Side-chain replacements in a minibinder against a bacterial GIY-YIG domain-containing protein

The target is a bacterial GIY-YIG domain-containing protein: MKRPAIYMMTNKPNGTLYIGVTSHLIQRVFQHKNGITPGFTDRYNCKKLVYYEFFDDMENAILREKKLKGGPRKQKVRLIESINPEWIDLYEPICT

The starting design is a 75-residue minibinder: SELLVREATEYLKSASQEEMYNLAQIIVKTDLLEDVMKALEFIIKNDKSERIRRRAEVMLHYLKEGYEYYKLENQ

Computed backbone of the complex, before any changes:
Amino acid sequence: MKRPAIYMMTNKPNGTLYIGVTSHLIQRVFQHKNGITPGFTDRYNCKKLVYYEFFDDMENAILREKKLKGGPRKQKVRLIESINPEWIDLYEPICT
Amino acid sequence: SELLVREATEYLKSASQEEMYNLAQIIVKTDLLEDVMKALEFIIKNDKSERIRRRAEVMLHYLKEGYEYYKLENQ
Repeated sequence: MKRPAIYMMTNKPNGTLYIGVTSHLIQRVFQHKNGITPGFTDRYNCKKLVYYEFFDDMENAILREKKLKGGPRKQKVRLIESINPEWIDLYEPICT
Repeated sequence: SELLVREATEYLKSASQEEMYNLAQIIVKTDLLEDVMKALEFIIKNDKSERIRRRAEVMLHYLKEGYEYYKLENQ
């Protein structure tokens, strides 16, 4: 089922951050984890899902993604740590 | 083309995000995909209405993401 979301991938706690937007979170993270789509997450080994946030529509998700991409790194880190202070991979939990 | 840009702009004025999603899933399977994407990119860069530019961004995102899934199904 379609659910607009933003998400952040990383390679290690407090590591390199990738921010994305999707309508299919589980499927999109699977692609990143398995290197199916070449790009930033494959290049920097960002295979851990450390943050996600659902939205009612894609327009708001895209606006949120743009604001986070344009903002300081510490803002992204604060968001991650607000829900995931240990920087665990959230992928398995959202699959069950 | 100028006609496609005009028709896409008109569509974006009133389409719901669900309608945009559903239409995008159809378009990704057609020969029109690249032309529609180019029209949306033109709208994003040139349309005077911020609302229309944002909706074009939504539609373009659905096309790109839908095409990625379409490619995987056909491998």

All structures and effects on binding described here are computed predictions, not laboratory measurements.

The first variant changes E to W at position 65, in helix 4 of the binder, where the glutamate hydrogen-bonds to target T22 and S23, including the S23 backbone. Against the target, this is predicted to make a far worse binder. No reliable pose emerges, probably because a bulky indole cannot reproduce the carboxylate's hydrogen bonds. The starting design remains the parent, the design on which variants are built until one betters it.

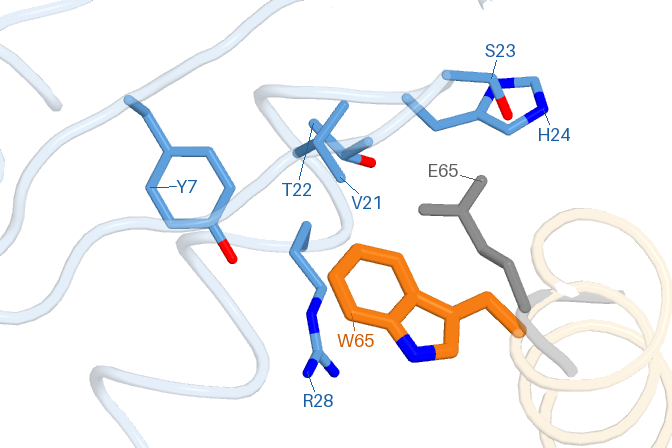
E to W at position 65, overlaid on the parent's pose, with the old side chain gray, the new one orange and target residues, including T22 and S23, blue. The close-ups each come from a single predicted structure, whose polar contacts are dashed; only those that persist from model to model count as bonds in the text.

Three helix 4 replacements come together: R to Y at position 54, R to K at 55 and V to H at 58. Binder R54 forms a salt bridge with target E59 and rests on L63, binder R55 only grazes E59, and binder V58 lies against target M58 and E59. Predicted binding deteriorates, and the binder's placement is uncertain. Losing the salt bridge may contribute, but the three effects cannot be separated.

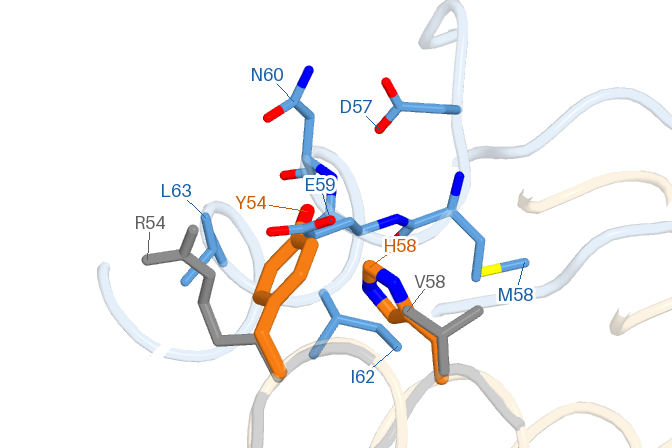
R to Y at 54 and V to H at 58, overlaid on the parent's pose near target M58, E59 and L63.

Farther along helix 4, Y to D at position 69 replaces a ring that leans on target H24 and Q27. Modelled binding is better than the parent's. The aspartate hydrogen-bonds to target Q27 and Q31, suggesting that this polar patch prefers a compact acceptor to an aromatic ring. This variant becomes the parent.

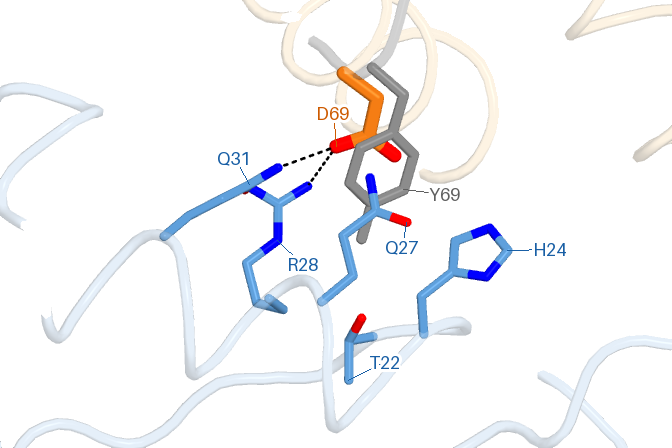
Y to D at 69, with target H24, Q27 and Q31.

The next variant combines Q to R at position 17, E to L at 57 and H to N at 61. Binder Q17, in helix 2, touches target D57 and hydrogen-bonds to the M58 backbone. Binder E57 pairs with target K66, and binder H61 sits on target V21 and M58. The variant loses much of its predicted affinity and has no dependable pose. The missing charge pair and reduced packing are both plausible causes.

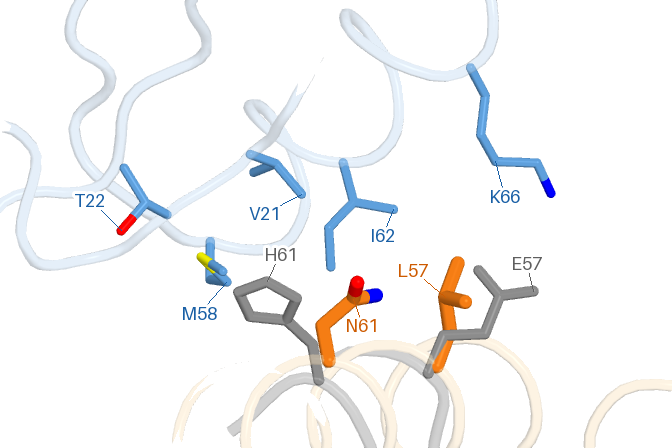
H to N at 61 and E to L at 57, with target V21, M58 and K66.

Y to F at position 62 removes the hydroxyl from a helix 4 ring that contacts target M58. With it gone, the binder is expected to hold the target more firmly. The phenylalanine touches both M1 and M58 of the target, and binder Q17 and Y21 also reach M1, although Y21 leaves target K2 and binder D69 loses its bond to target Q27. A wholly nonpolar ring likely suits the two methionines better. F62 is carried forward alongside D69.

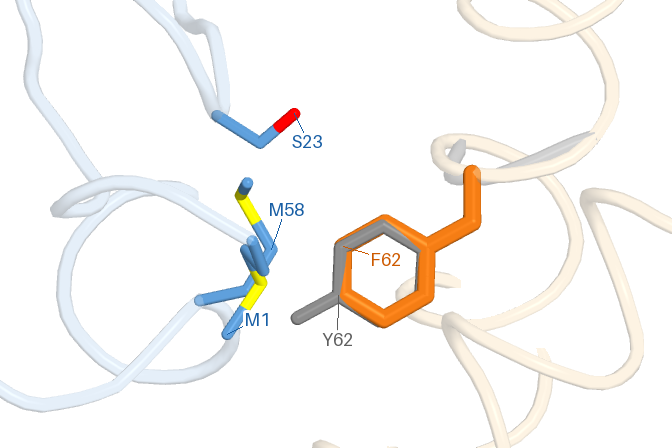
Y to F at 62, with target M1, S23 and M58.

H to Q at position 61 exchanges the imidazole lying on target V21 and M58 for a flexible amide. This makes for a worse binder in the prediction. Glutamine keeps the M58 contact and hydrogen-bonds to the V21 backbone but no longer packs against that valine, while binder E65 and D69 lose contacts with target H24. The ring's fit seems to be worth more than the added hydrogen bond.

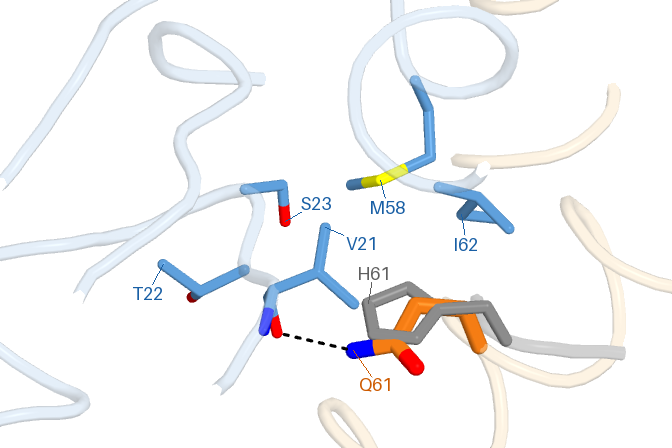
H to Q at 61, with target V21, M58 and I62.

E to R at position 57 reverses the charge of the helix 4 residue that pairs with target K66. For this variant, computed binding weakens. The arginine sits close to the lysine, so the simplest reading is that an attraction has become a repulsion.

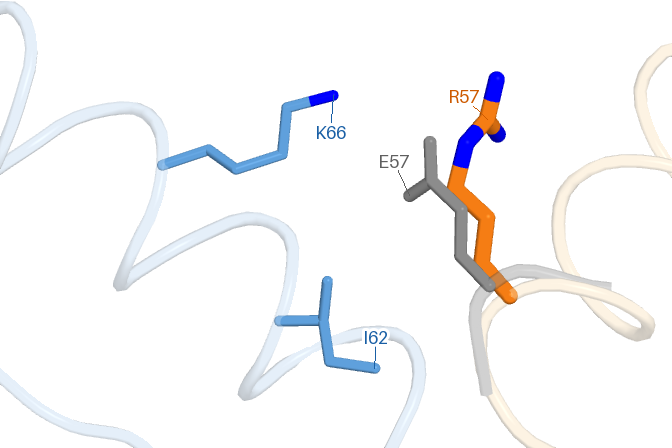
E to R at 57, with target I62 and K66.

In helix 2, Y to L at position 21 replaces a ring that rests on target M1. Predicted binding is far worse than the parent's. Leucine finds no consistent partner on the target, and binder Q17 also loses touch with M1. Hydrophobicity alone appears insufficient here, perhaps because leucine lacks the tyrosine's reach.

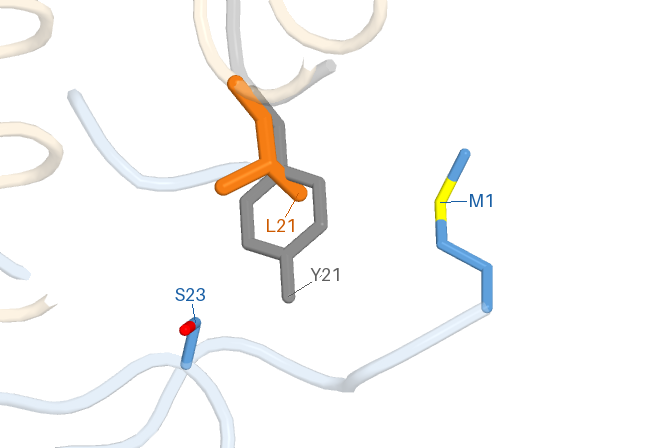
Y to L at 21, with target M1 and S23.

E to D at position 65 shortens the side chain that hydrogen-bonds to target T22 and S23 and lies against T22 and H24. The variant suffers a large loss of modelled affinity. Yet aspartate keeps those hydrogen bonds and adds a salt bridge to target R28, while binder Y21 gains a bond to H24 and binder E68 engages target R28 and Q31. The packing of position 65 against H24 disappears, but the contacts do not really explain so large a drop.

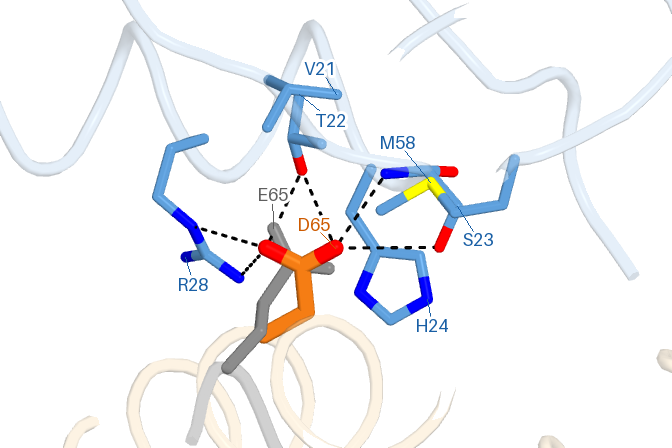
E to D at 65, with target T22, S23, H24 and R28.

Q to Y at position 17 comes with Y to M at 21 and D to Q at 69. In the parent, Q17 contacts target M1, D57 and the M58 backbone, Y21 also touches M1, and D69 hydrogen-bonds to target H24 and Q31. With these replacements, the binder is predicted to hold the target much less firmly. It cannot be placed with confidence, possibly because contacts on both helices are disturbed at once.

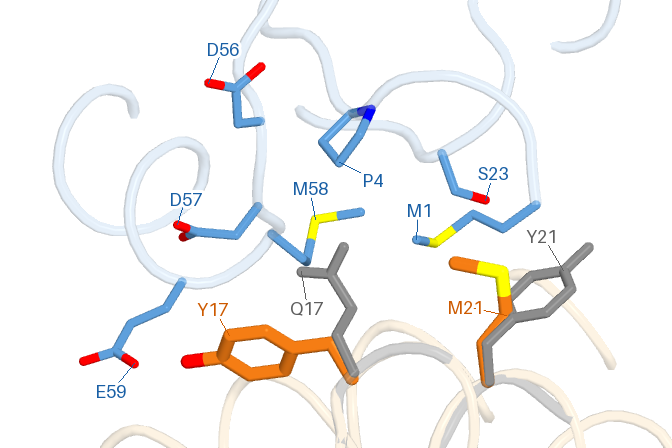
Q to Y at 17 and Y to M at 21, overlaid on the parent's pose near target M1, D57 and M58.

V to L at position 58 adds a carbon to the binder side chain nestled against target M58 and E59. The computed result is a far worse binder. Leucine keeps M58 but trades E59 for target I62, and binder Q17 stops packing against target M1 and D57, hydrogen-bonding to the latter instead. The longer side chain may alter how the binder seats, with effects that reach helix 2.

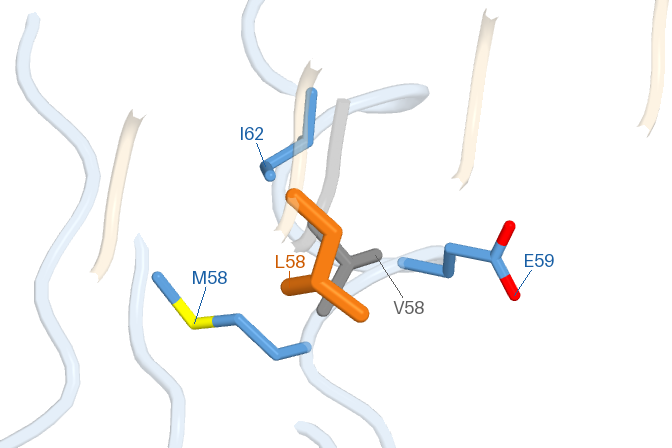
V to L at 58, with target M58, E59 and I62.

E to Q at position 65 keeps the length but removes the charge of the residue facing target T22, S23 and H24. Binding is expected to deteriorate sharply. Glutamine retains only the T22 contacts, and binder D69 switches from target H24 to Q27. A new salt bridge between binder R55 and target E59 does not compensate. Taken with the aspartate result, this suggests that the site needs both the carboxylate and the full length of glutamate.

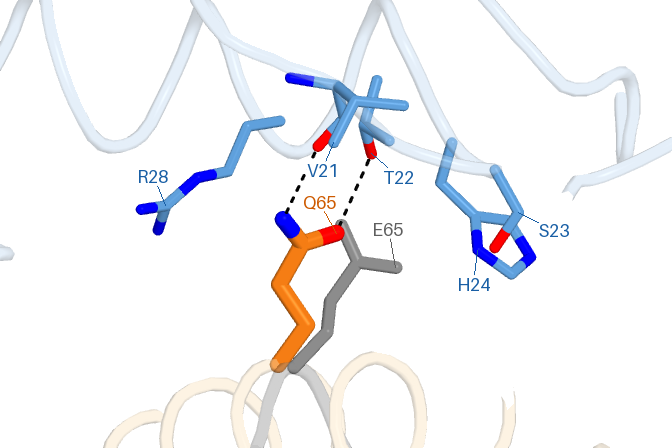
E to Q at 65, with target T22, S23 and H24.

D to E at position 69 lengthens the acid that bridges target H24 and Q31. Modelled binding falls far below the parent's. Glutamate keeps H24 but loses Q31, and H24 gains contacts with binder Y21 while losing its packing with binder E65. Since the charge is unchanged, the preference for aspartate is probably geometric.

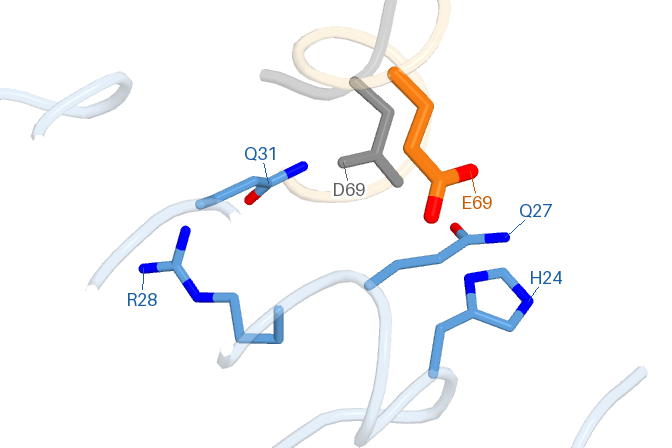
D to E at 69, with target H24, Q27 and Q31.

Another variant joins R to N at position 54, H to Y at 61 and D to H at 69. The old residues supply, respectively, the salt bridge to target E59, packing against target V21 and M58, and hydrogen bonds to target H24 and Q31. The variant loses a great deal of predicted affinity. With no trustworthy pose, the loss cannot be assigned to any one replacement.

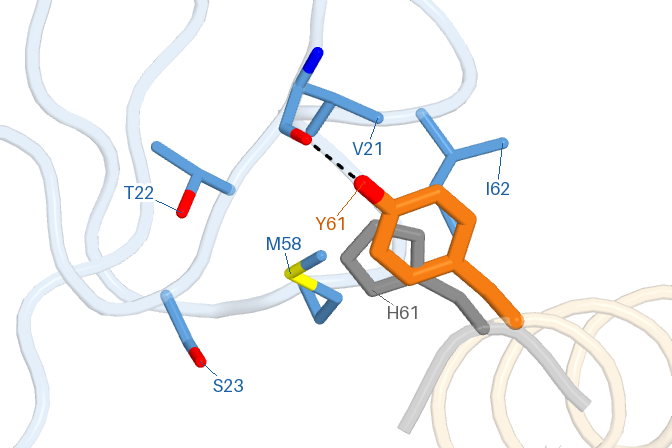
H to Y at 61, with target V21, M58 and I62.

V to N at position 58 puts a polar amide of similar size where valine meets target M58 and E59. In the prediction, the binder holds the target far less firmly, and no clear binding mode appears. Pressing an amide against methionine likely costs hydration without offering good hydrogen bonds in return.

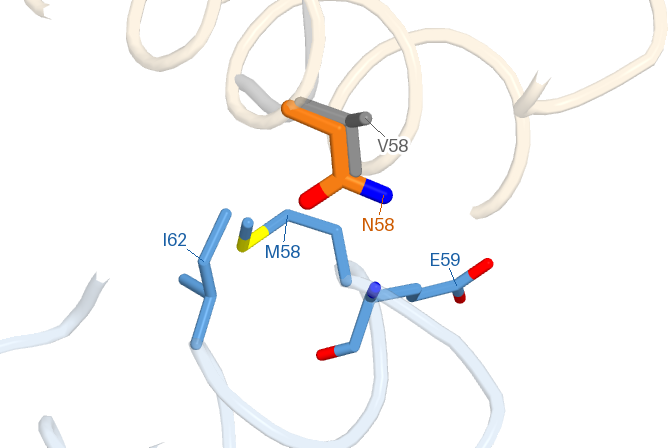
V to N at 58, overlaid on the parent's pose near target M58, E59 and I62.

Y to L at position 21 is now combined with F to Y at 62 and D to L at 69. In the parent, both rings touch target M1, F62 also touches target M58, and D69 bonds to target H24 and Q31. Together these make for a far worse predicted binder, with no settled pose. That fits the earlier single comparisons at 21 and 62, and a leucine side chain at 69 cannot form hydrogen bonds.

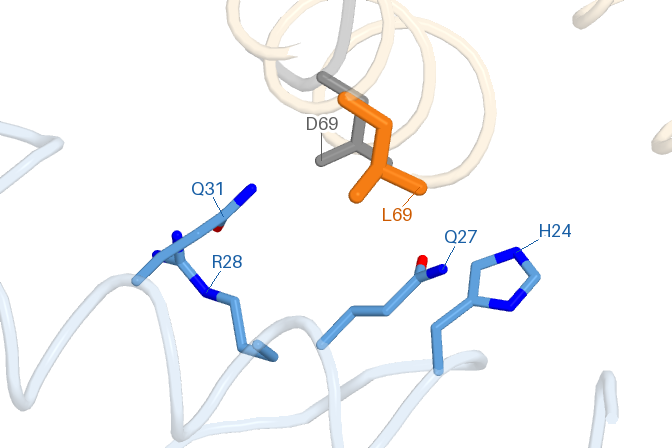
D to L at 69, with target H24, Q27 and Q31.

V to W at position 58 brings the largest side chain to valine's place against target M58 and E59. Computed binding deteriorates greatly, and the complex is poorly defined. The indole probably does not fit. Along with leucine and asparagine, it points to a site that wants something both small and nonpolar.

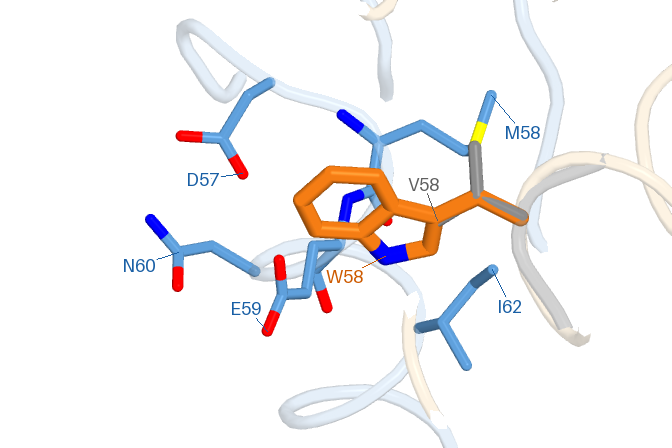
V to W at 58, overlaid on the parent's pose near target M58, E59 and I62.

Next come Q to E at position 17, D to S at 47 and E to D at 57. Binder Q17 contacts target M1, D57 and the M58 backbone, binder D47 lies in a loop with no lasting target contact, and binder E57 pairs with target K66. Predicted binding is better than the parent's. Binder E17 gives up M1, packs against target D57 and M58, and hydrogen-bonds to the backbone of both M58 and E59. Backbone amides at the start of a helix suit a carboxylate, which may outweigh repulsion from target D57 and E59. Binder D57 keeps the salt bridge and S47 still has no steady partner, but no single replacement can be credited. All three pass into the new parent.

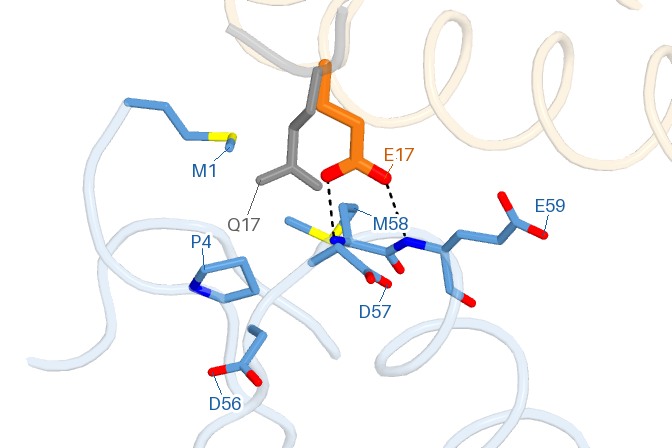
Q to E at 17, with target D57, M58 and E59.

E to R at position 17 is then tried with H to F at 61 and E to D at 65. Binder E17 holds the backbone of target M58 and E59, binder H61 lies on target V21, M58 and I62, and binder E65 engages target T22, S23 and H24. The variant loses modelled affinity heavily and yields no convincing pose. Aspartate at 65 is already costly on its own, and arginine's side chain cannot accept the backbone hydrogen bonds, so both may contribute.

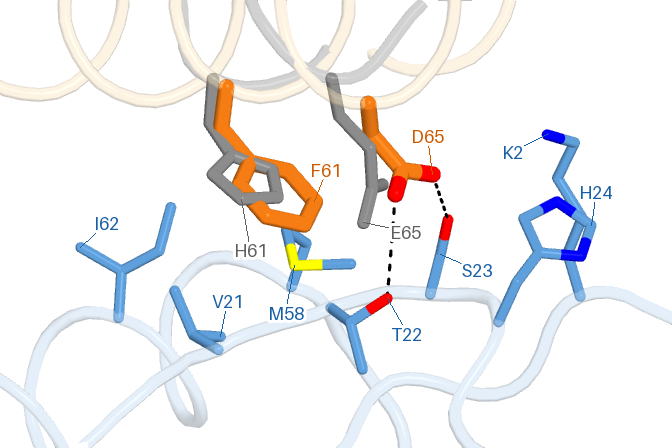
E to D at 65 and H to F at 61, with target V21, T22, S23 and M58.

The best design overall carries Q to E at 17, D to S at 47, E to D at 57, Y to F at 62 and Y to D at 69. It is predicted to bind far better than the starting design, through a confidently modelled interface.

Its sequence is: SELLVREATEYLKSASEEEMYNLAQIIVKTDLLEDVMKALEFIIKNSKSERIRRRADVMLHFLKEGYEDYKLENQ

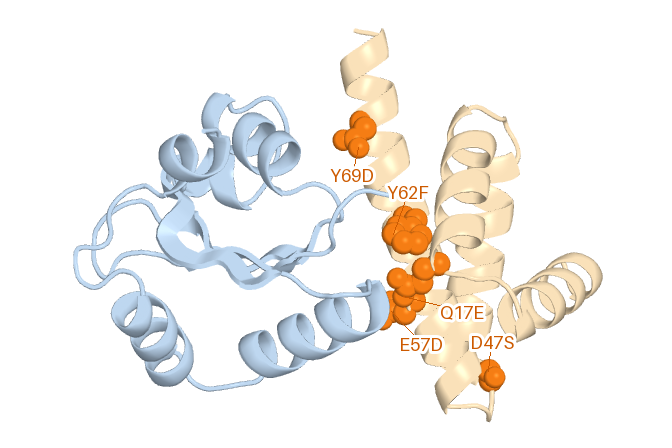
The whole final complex, with the target pale blue, the binder pale orange and the side chains that differ from the start as orange spheres.

Against this target, the predictions favor a closely fitted, largely nonpolar center around target M1 and M58. On the binder, that means a small valine at 58, phenylalanine at 62, tyrosine at 21, and a histidine at 61 that also covers target V21 and I62.

Around that center, they favor acids of particular lengths: glutamate at 65 for target T22, S23 and H24, and aspartate at 69 for target H24 and Q31. Either acid at 57 pairs with target K66. Glutamate at 17 appears to suit the backbone of target M58 and E59, and arginine at 54 complements the charge of E59, although neither position is tested alone. Binder E18, E68 and L72, never varied, complete the interface by contacting, respectively, the target's M1 backbone, R28, and Q31 with I36.

The predictions disfavor larger or polar residues at binder position 58, a positive charge at 57, leucine at 21 and glutamine at 61. They also warn against seemingly conservative replacements at 65 and 69, where a single methylene more or less is enough to cause a large loss of predicted binding.